# A minibinder on the acidic face of a DUF7716 domain

The binder covers a surface on a DUF7716 domain-containing protein from Burkholderiales where aspartates and glutamates surround a patch of nonpolar and aromatic side chains. The starting design, a helical minibinder of 81 residues, meets it with a face rich in arginine and lysine. All structures and changes in binding described here are predictions, not measurements.

Target sequence: MFYKIDDLIELVKCKADREDVYMVYAPNSTDDLYPGMVVYVGDVPDFDEDDNEFFPDFVKSLALEVCYMREHFQDVVDLAYKQKPSASIDEFIKCLNHYAAHDDFLDLH

Starting binder: NSSEEFKKIYKEMKKKLYEFLERNGFSGRSFSDFMKEIREEFPGISRRMMRQFKYRLRRRFRRLKSKDNFREEIREFLEEQ

Co-folded model of the target and the binder:
Amino acid sequence: MFYKIDDLIELVKCKADREDVYMVYAPNSTDDLYPGMVVYVGDVPDFDEDDNEFFPDFVKSLALEVCYMREHFQDVVDLAYKQKPSASIDEFIKCLNHYAAHDDFLDLH
Amino acid sequence: NSSEEFKKIYKEMKKKLYEFLERNGFSGRSFSDFMKEIREEFPGISRRMMRQFKYRLRRRFRRLKSKDNFREEIREFLEEQ
């Protein structure tokens, strides 16, 4: 499933994404998230006991890689919304990038 | 090749995950605190590549957390190192 990241943030903010387990994927050249960026939501990779990975076919065919884990994406969006209900899309993306880089939540003012 | 280098680095990080958990156990902040240590110990890894290591380390972390005998698994892994 393709999303503009802006639309995915809105779905997560409204808790409309809670029915399924998923992973957020992006093209393997992706560095930081940005407004209007296209992301791909689909099944999590399978693992075996030796940490061999089995990516969904669409991940391989579209040259995608893991972009964001569901629980972390949800935690960041929820905390940002709690701190600042009026937060812009740019502010949510800033929080997502900060957590991805620092493993810490960015305080919004 | 780059695949072999990735696997080698991941093995080092996985060992550090098990050492971290032996010292500190599981808490709500355990994984975030571990990742901060990893970023300090591996400063030359790009953000893109760190994202790839992080998800694998997170999955291993969750697997260990779900096991009743996780302390035994950690001890056995570290003894093999």
């Amino acid at each position: 499933m393709f999303y503009k990241i802006d639309d995915l943030i809105e779905l997560v903010k409204c808790k409309a994404d809670r029915e399924d387990v998923y992973m957020v994927y992006a093209p393997n050249s992706t560095d930081d998230l940005y407004p209007g960026m296209v992301v791909y939501v689909g099944d999590v990779p399978d693992f075996d006991e030796d940490d061999n990975e089995f990516f969904p076919d669409f991940v391989k065919s579209l040259a995608l890689e893991v972009c964001y884990m569901r629980e972390h994406f949800q935690d960041v969006v929820d905390l940002a919304y709690k701190q600042k209900p009026s937060a812009s899309i740019d502010e949510f993306i800033k929080c997502l990038n900060h957590y991805a880089a620092h493993d810490d939540f960015l305080d919004l003012h | 090749n780059s695949s072999e280098e990735f696997k080698k680095i991941y093995k080092e990080m996985k060992k550090k995950l098990y050492e971290f958990l032996e010292r500190n156990g599981f808490s709500g902040r355990s994984f975030s605190d571990f990742m901060k240590e990893i970023r300090e110990e591996f400063p030359g890894i790009s953000r893109r590549m760190m994202r790839q290591f992080k998800y694998r380390l997170r999955r291993r972390f969750r697997r260990l957390k779900s096991k009743d005998n996780f302390r035994e698994e950690i001890r056995e892994f570290l003894e093999e190192q």

The binder's helix 3 runs across the patch, setting Tyr55 against the target's Met23, Pro45, Phe47, Val66 and Met69, while its basic residues reach the target's Asp51, Glu53, Glu65 and Glu71. Helix 2 lies by the target's His72 and the stretch from Ala100 to Asp104. Each candidate is built on and compared with the reference, meaning the best design so far.

## Helices 2 and 3 against the target

The first candidate combines S32Q and R51P, which presumably make the binder far inferior to the reference in predicted binding. The binder's Ser32 only grazes the target's Tyr99 and Asp103, but Arg51 forms a salt bridge with Glu65, packs against Cys67 and hydrogen-bonds to the backbone of Thr30, Asp31 and Val66. Proline can supply neither the charge nor the hydrogen bonds. That is a plausible cause, though the candidate yields no reliable complex to inspect and the substitutions are not separated.

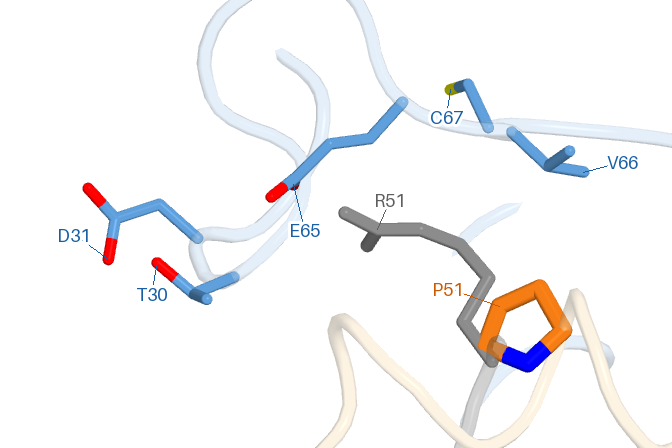
R51P beside the target's Thr30, Asp31, Glu65, Val66 and Cys67, with the old side chain gray, the new one orange and target residues blue. These views use one predicted model apiece and draw its polar contacts as dashes; a bond that most other predictions lack is treated as absent in the text.

For S3E, K36R, Q52R and R58K together, the computed call is better. At binder position 36, a salt bridge with the target's Asp104 gives way to packing and a backbone hydrogen bond at Asp103. Lys58 keeps the arginine's contact with Met69 and His72 but drops its bridge to Glu71. Arg52 loses the glutamine's hold on Glu65 and Val66, and position 3 stays clear of the target. Elsewhere, the binder's Arg56 gains a hydrogen bond to the backbone of Asp51, while Arg51 loses one to Asp31. These trades do not obviously explain the gain, and no single substitution can take the credit. All four enter the reference.

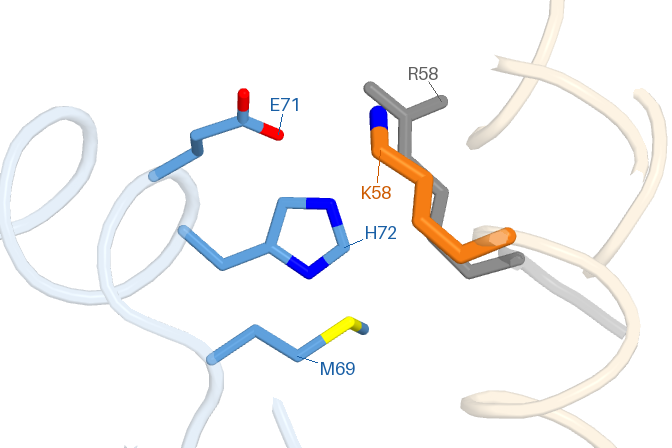
R58K with the target's Met69, Glu71 and His72.

The binder with S32Y and R59N should bind about as avidly as the reference. Tyr32 reaches much further than serine, lying against the target's His72, Tyr99 and Phe105 and hydrogen-bonding to Asp75. Asn59 still touches the target's Phe47 but lacks the arginine's hydrogen bond to the Pro45 backbone. A gain may be cancelling a loss, or neither may matter much. The reference stands.

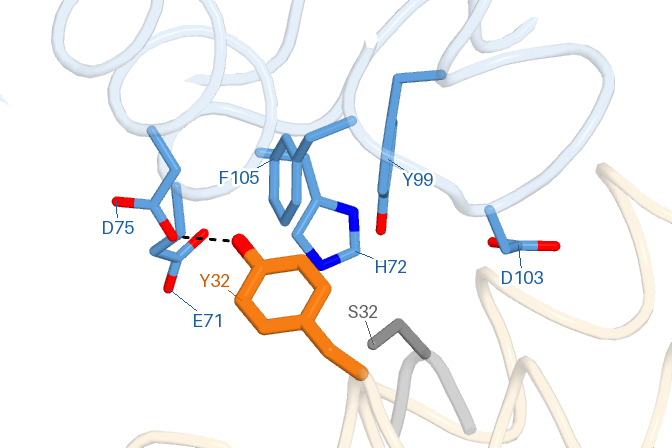
S32Y among the target's Glu71, His72, Asp75, Tyr99, Asp103 and Phe105.

## The start of helix 3 and its neighbours

R51P on its own presumably makes the binder superior to the reference in modelled binding. In this background Arg51 only brushes the residues it engaged in the starting design, so there is little left to lose. Pro51 settles against the target's Val66 and Cys67, and the binder's Arg52 now bridges to Glu53 and packs against Phe55, although its Tyr10 lets go of Asp51. Proline is often accommodated near the start of a helix, and its compact ring may suit this spot better than a loosely held arginine. The contrast with the first candidate suggests that context matters. Pro51 is carried forward.

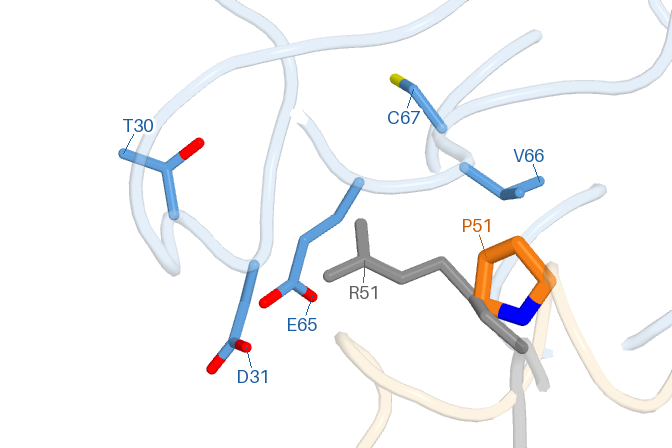
R51P next to the target's Thr30, Asp31, Glu65, Val66 and Cys67.

For K54Y, the predicted call is far worse. The binder's Lys54 lays its aliphatic stem against the target's Met69 and His72 and pairs its amino group with Asp103. Tyrosine removes that charge and puts a broad, rigid ring where a slender chain fits. Either could explain why no convincing complex emerges. The lysine stays.

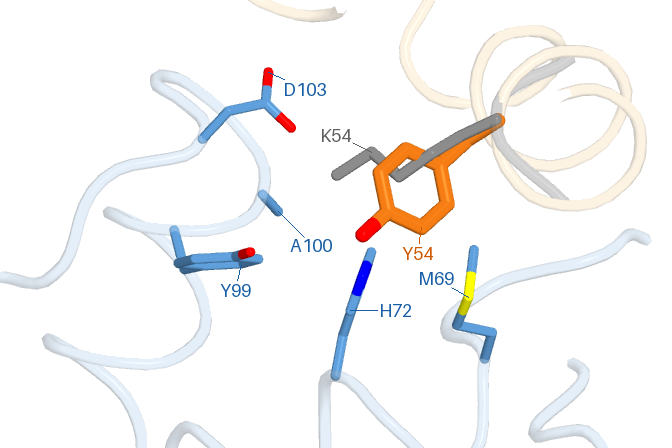
K54Y laid onto the reference pose, near the target's Met69, His72, Tyr99, Ala100 and Asp103.

## Around the target's Asp103 and Asp32

With S32Q and L64V, the binder is expected to bind more avidly than the reference. Gln32 spans the gap that serine leaves, packing against the target's Asp103 and hydrogen-bonding to its backbone, while the binder's Lys54 slips off Met69. Position 64 makes no lasting target contact as leucine or valine. The glutamine is the more visible explanation, but an internal effect of Val64 cannot be excluded. Both are kept, so the reference now holds the very pair that fared badly in the starting background.

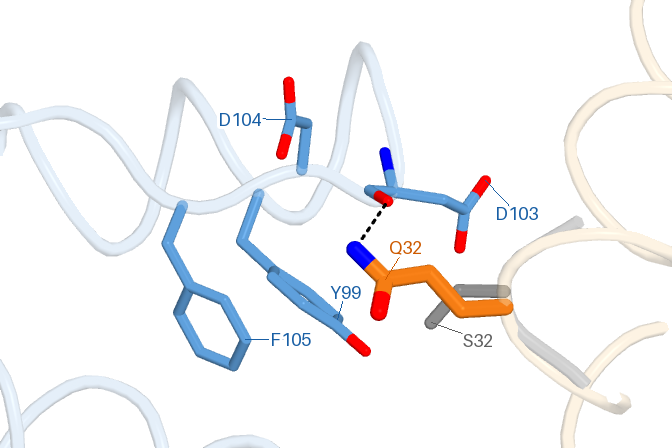
S32Q with the target's Tyr99, Asp103, Asp104 and Phe105.

K7M with R39N presumably leaves the binder far inferior in predicted binding, and no dependable pose is found. The binder's Lys7 scarcely reaches the target's Asn52. Arg39, by contrast, bridges to Asp103 and hydrogen-bonds to the backbone of Ala100 and Ala101, at the end of a target helix where exposed carbonyls welcome a positive group. Short, neutral asparagine is unlikely to do both jobs, making R39N the likelier cause. Neither is kept.

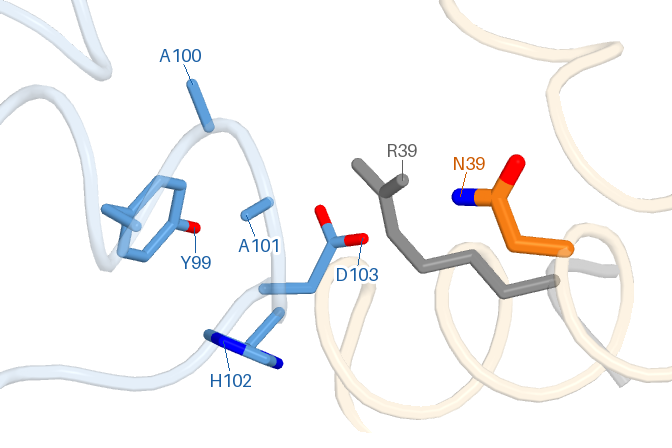
R39N placed on the reference pose, beside the target's Tyr99 to Asp103.

For I45V, the computed call is no real difference. This binder loop residue has no persistent target contact before or after losing a methyl group. The binder's Tyr55 picks up Pro45 of the target and Gln32 loses its hydrogen bond, with no evident net effect. Ile45 remains.

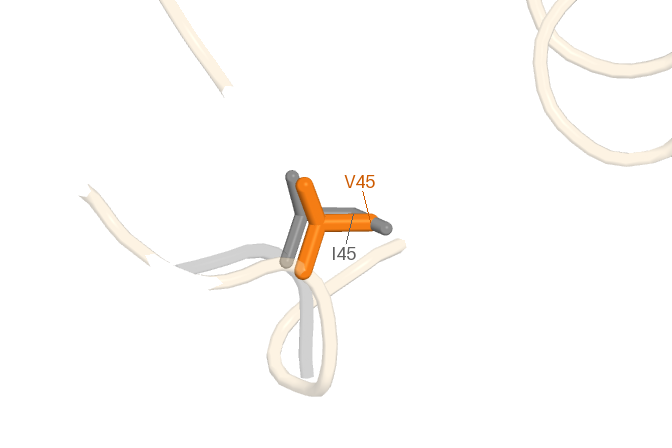
I45V, with no target residue near enough to draw.

The binder with R47K and E80K should bind roughly as avidly as the reference. Lys47 preserves the salt bridge with the target's Asp32 and the packing against Asp31, but gives up the arginine's hydrogen bonds to Asn97 and the Asp31 backbone. Position 80, in helix 4, stays off the interface. Positive charge may be most of what position 47 needs, though a new bridge from the binder's Arg29 to Asp104 could be compensating. The reference is unchanged.

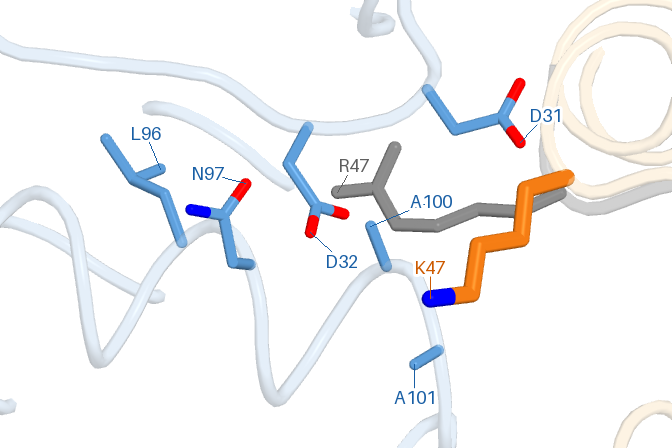
R47K near the target's Asp31, Asp32, Leu96, Asn97, Ala100 and Ala101.

## The nonpolar patch and its rim

F31L, Q32H, R39K and R60P presumably make the binder far inferior to the reference in modelled binding. In the reference, Phe31 rests on the target's His72, Gln32 and Arg39 hold Asp103, and Arg60 pairs with Asp51. Lysine keeps the charge at 39 but lacks arginine's spread of hydrogen-bond donors, and proline this far into helix 3 is likely to distort it. With no credible complex, the blame cannot be apportioned, and the set is dropped.

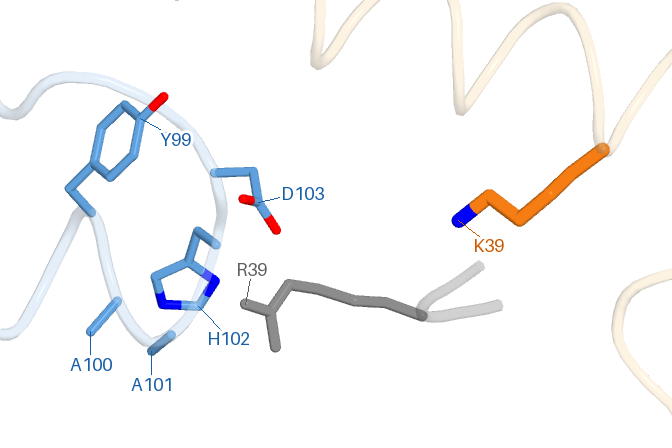
R39K overlaid on the reference pose, with the target's Tyr99 to Asp103.

For K7V, F31R, Y55F and R62K, the predicted call is far worse, again without a trustworthy pose. The binder's Tyr55 sits among the target's Met23, Val44, Phe47 and Met69, and phenylalanine would keep its ring while losing the hydroxyl. Lys62 could in principle retain the bridge to Glu71, and Lys7 is peripheral. F31R is chemically the most drastic, putting a charge where a ring packs against His72, but it is not tested alone. None is retained.

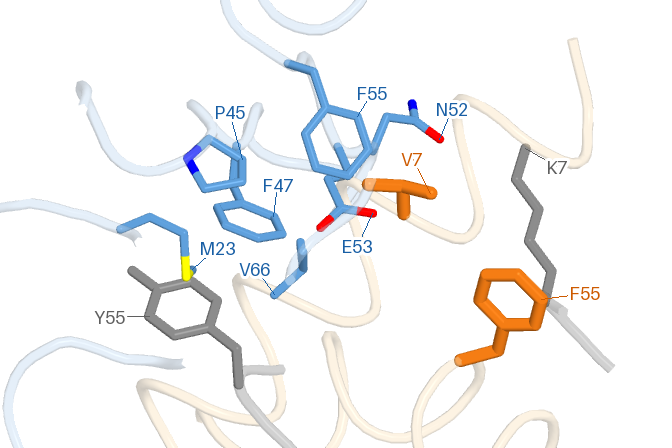
Y55F and K7V set on the reference pose, with the target's Met23, Pro45, Phe47, Asn52, Glu53, Phe55 and Val66.

## Behind the binding face

The binder with I9L should bind about as avidly as the reference. Neither isomer at this helix 1 position makes steady contact with the target, and the other contacts are unchanged. Ile9 stays.

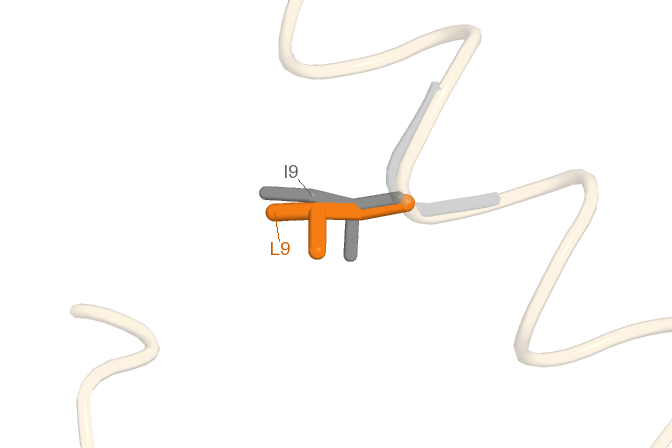
I9L, with no target residue close enough to show.

N69E presumably makes the binder far inferior in predicted binding, with no reliable complex. The binder's Asn69 lies in a loop and has no lasting hold on the target, so the contacts do not explain this. The asparagine may support the turn before helix 4, or extra negative charge may be unwelcome against an acidic target. It stays in place.

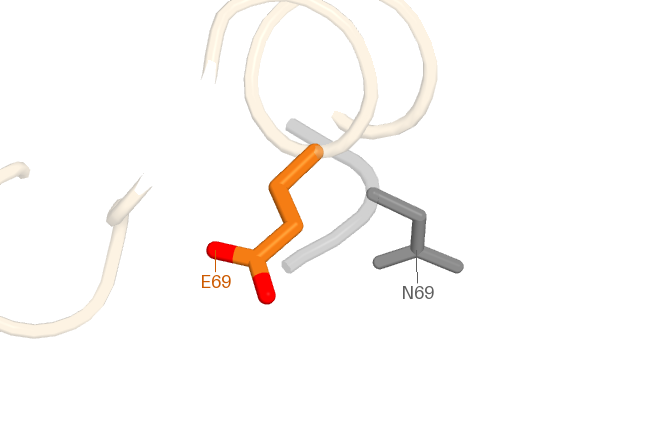
N69E in a binder loop, with no target residue within drawing range.

For L78I, the computed call is essentially no difference. This helix 4 position is off the interface with either side chain. The hydrogen bond from the binder's Gln32 to Asp103 disappears, as it does with I45V, suggesting that this bond alone counts for little. Leu78 remains.

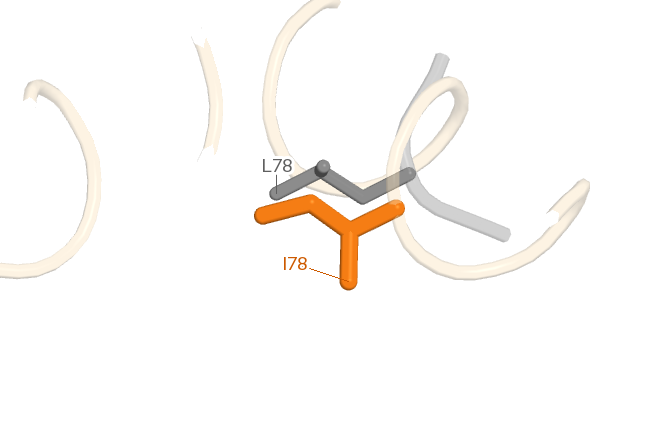
L78I in helix 4, with no target residue nearby to draw.

## Across the central interface

The binder with Q32M, R47N, R52Y and Y55V should bind far less avidly than the reference. The substitutions remove the amide that meets the target's Asp103, the charges paired with Asp32 and Glu53, and the ring that covers the nonpolar patch. Valine is probably too small to stand in for Tyr55, but no firm pose is available and the loss may be cumulative. The set is discarded.

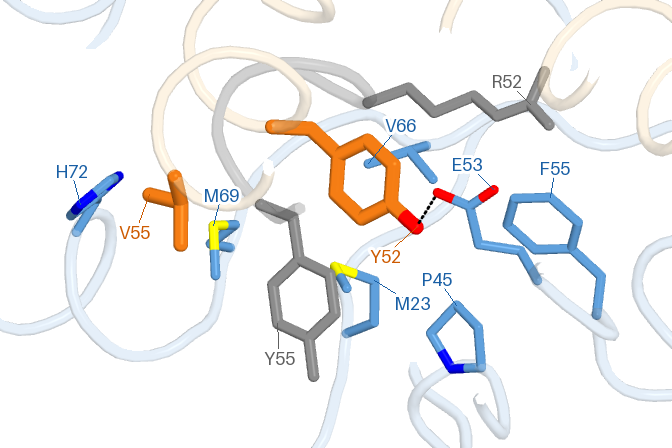
R52Y and Y55V with the target's Met23, Pro45, Glu53, Phe55, Val66, Met69 and His72.

Q32V, R39Q, K54R and R59I presumably leave the binder far inferior to the reference in modelled binding. The binder's Gln32, Arg39 and Lys54 all converge on the target's Asp103, while Arg59 packs against Phe47 and bridges to Asp51. Of the new residues, only Arg54 keeps a charge. Disturbing so much around Asp103 could explain the lack of a convincing complex, though no substitution is isolated. The reference stands.

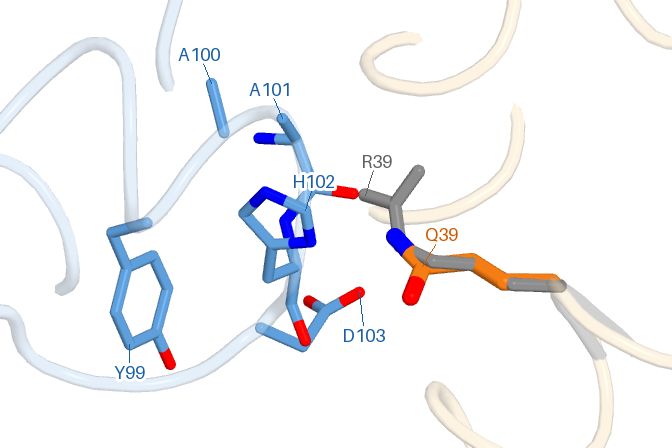
R39Q superimposed on the reference pose, alongside the target's Tyr99 to Asp103.

## What the surface asks of a binder

The best design carries S3E, S32Q, K36R, R51P, Q52R, R58K and L64V. It is predicted to bind far better than the start, with a confidently modelled interface.

Final binder: NSEEEFKKIYKEMKKKLYEFLERNGFSGRSFQDFMREIREEFPGISRRMMPRFKYRLKRRFRRVKSKDNFREEIREFLEEQ

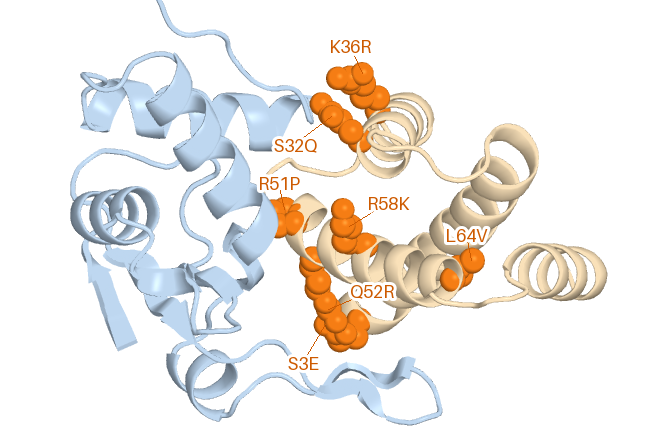
The whole final complex, with the target pale blue, the binder pale orange and side chains that differ from the start as orange spheres.

The predictions favor a nonpolar centre ringed by positive charge. In the binder, Tyr55 supplies a large ring for the target's Met23, Val44, Phe47 and Met69, Phe31 meets His72, and compact Pro51 fits against Val66 and Cys67 once its arginine predecessor has loosened. Around them, Arg47 pairs with Asp32, Arg48 with Glu65, Arg52 and Arg56 with Glu53, Arg56, Arg59 and Arg60 with Asp51, and Arg62 with Glu71. Lysine appears adequate at 47.

Near the target's Asp103, the models favor long, basic side chains at binder positions 39 and 54, with glutamine at 32. They argue against tyrosine at 54 and, less explicably, glutamate at 69. Replacing Phe31, Arg39 or Tyr55 also looks risky, although each is only ever changed alongside other residues. Conservative nonpolar swaps at 9, 45 and 78 leave predicted binding about where it is.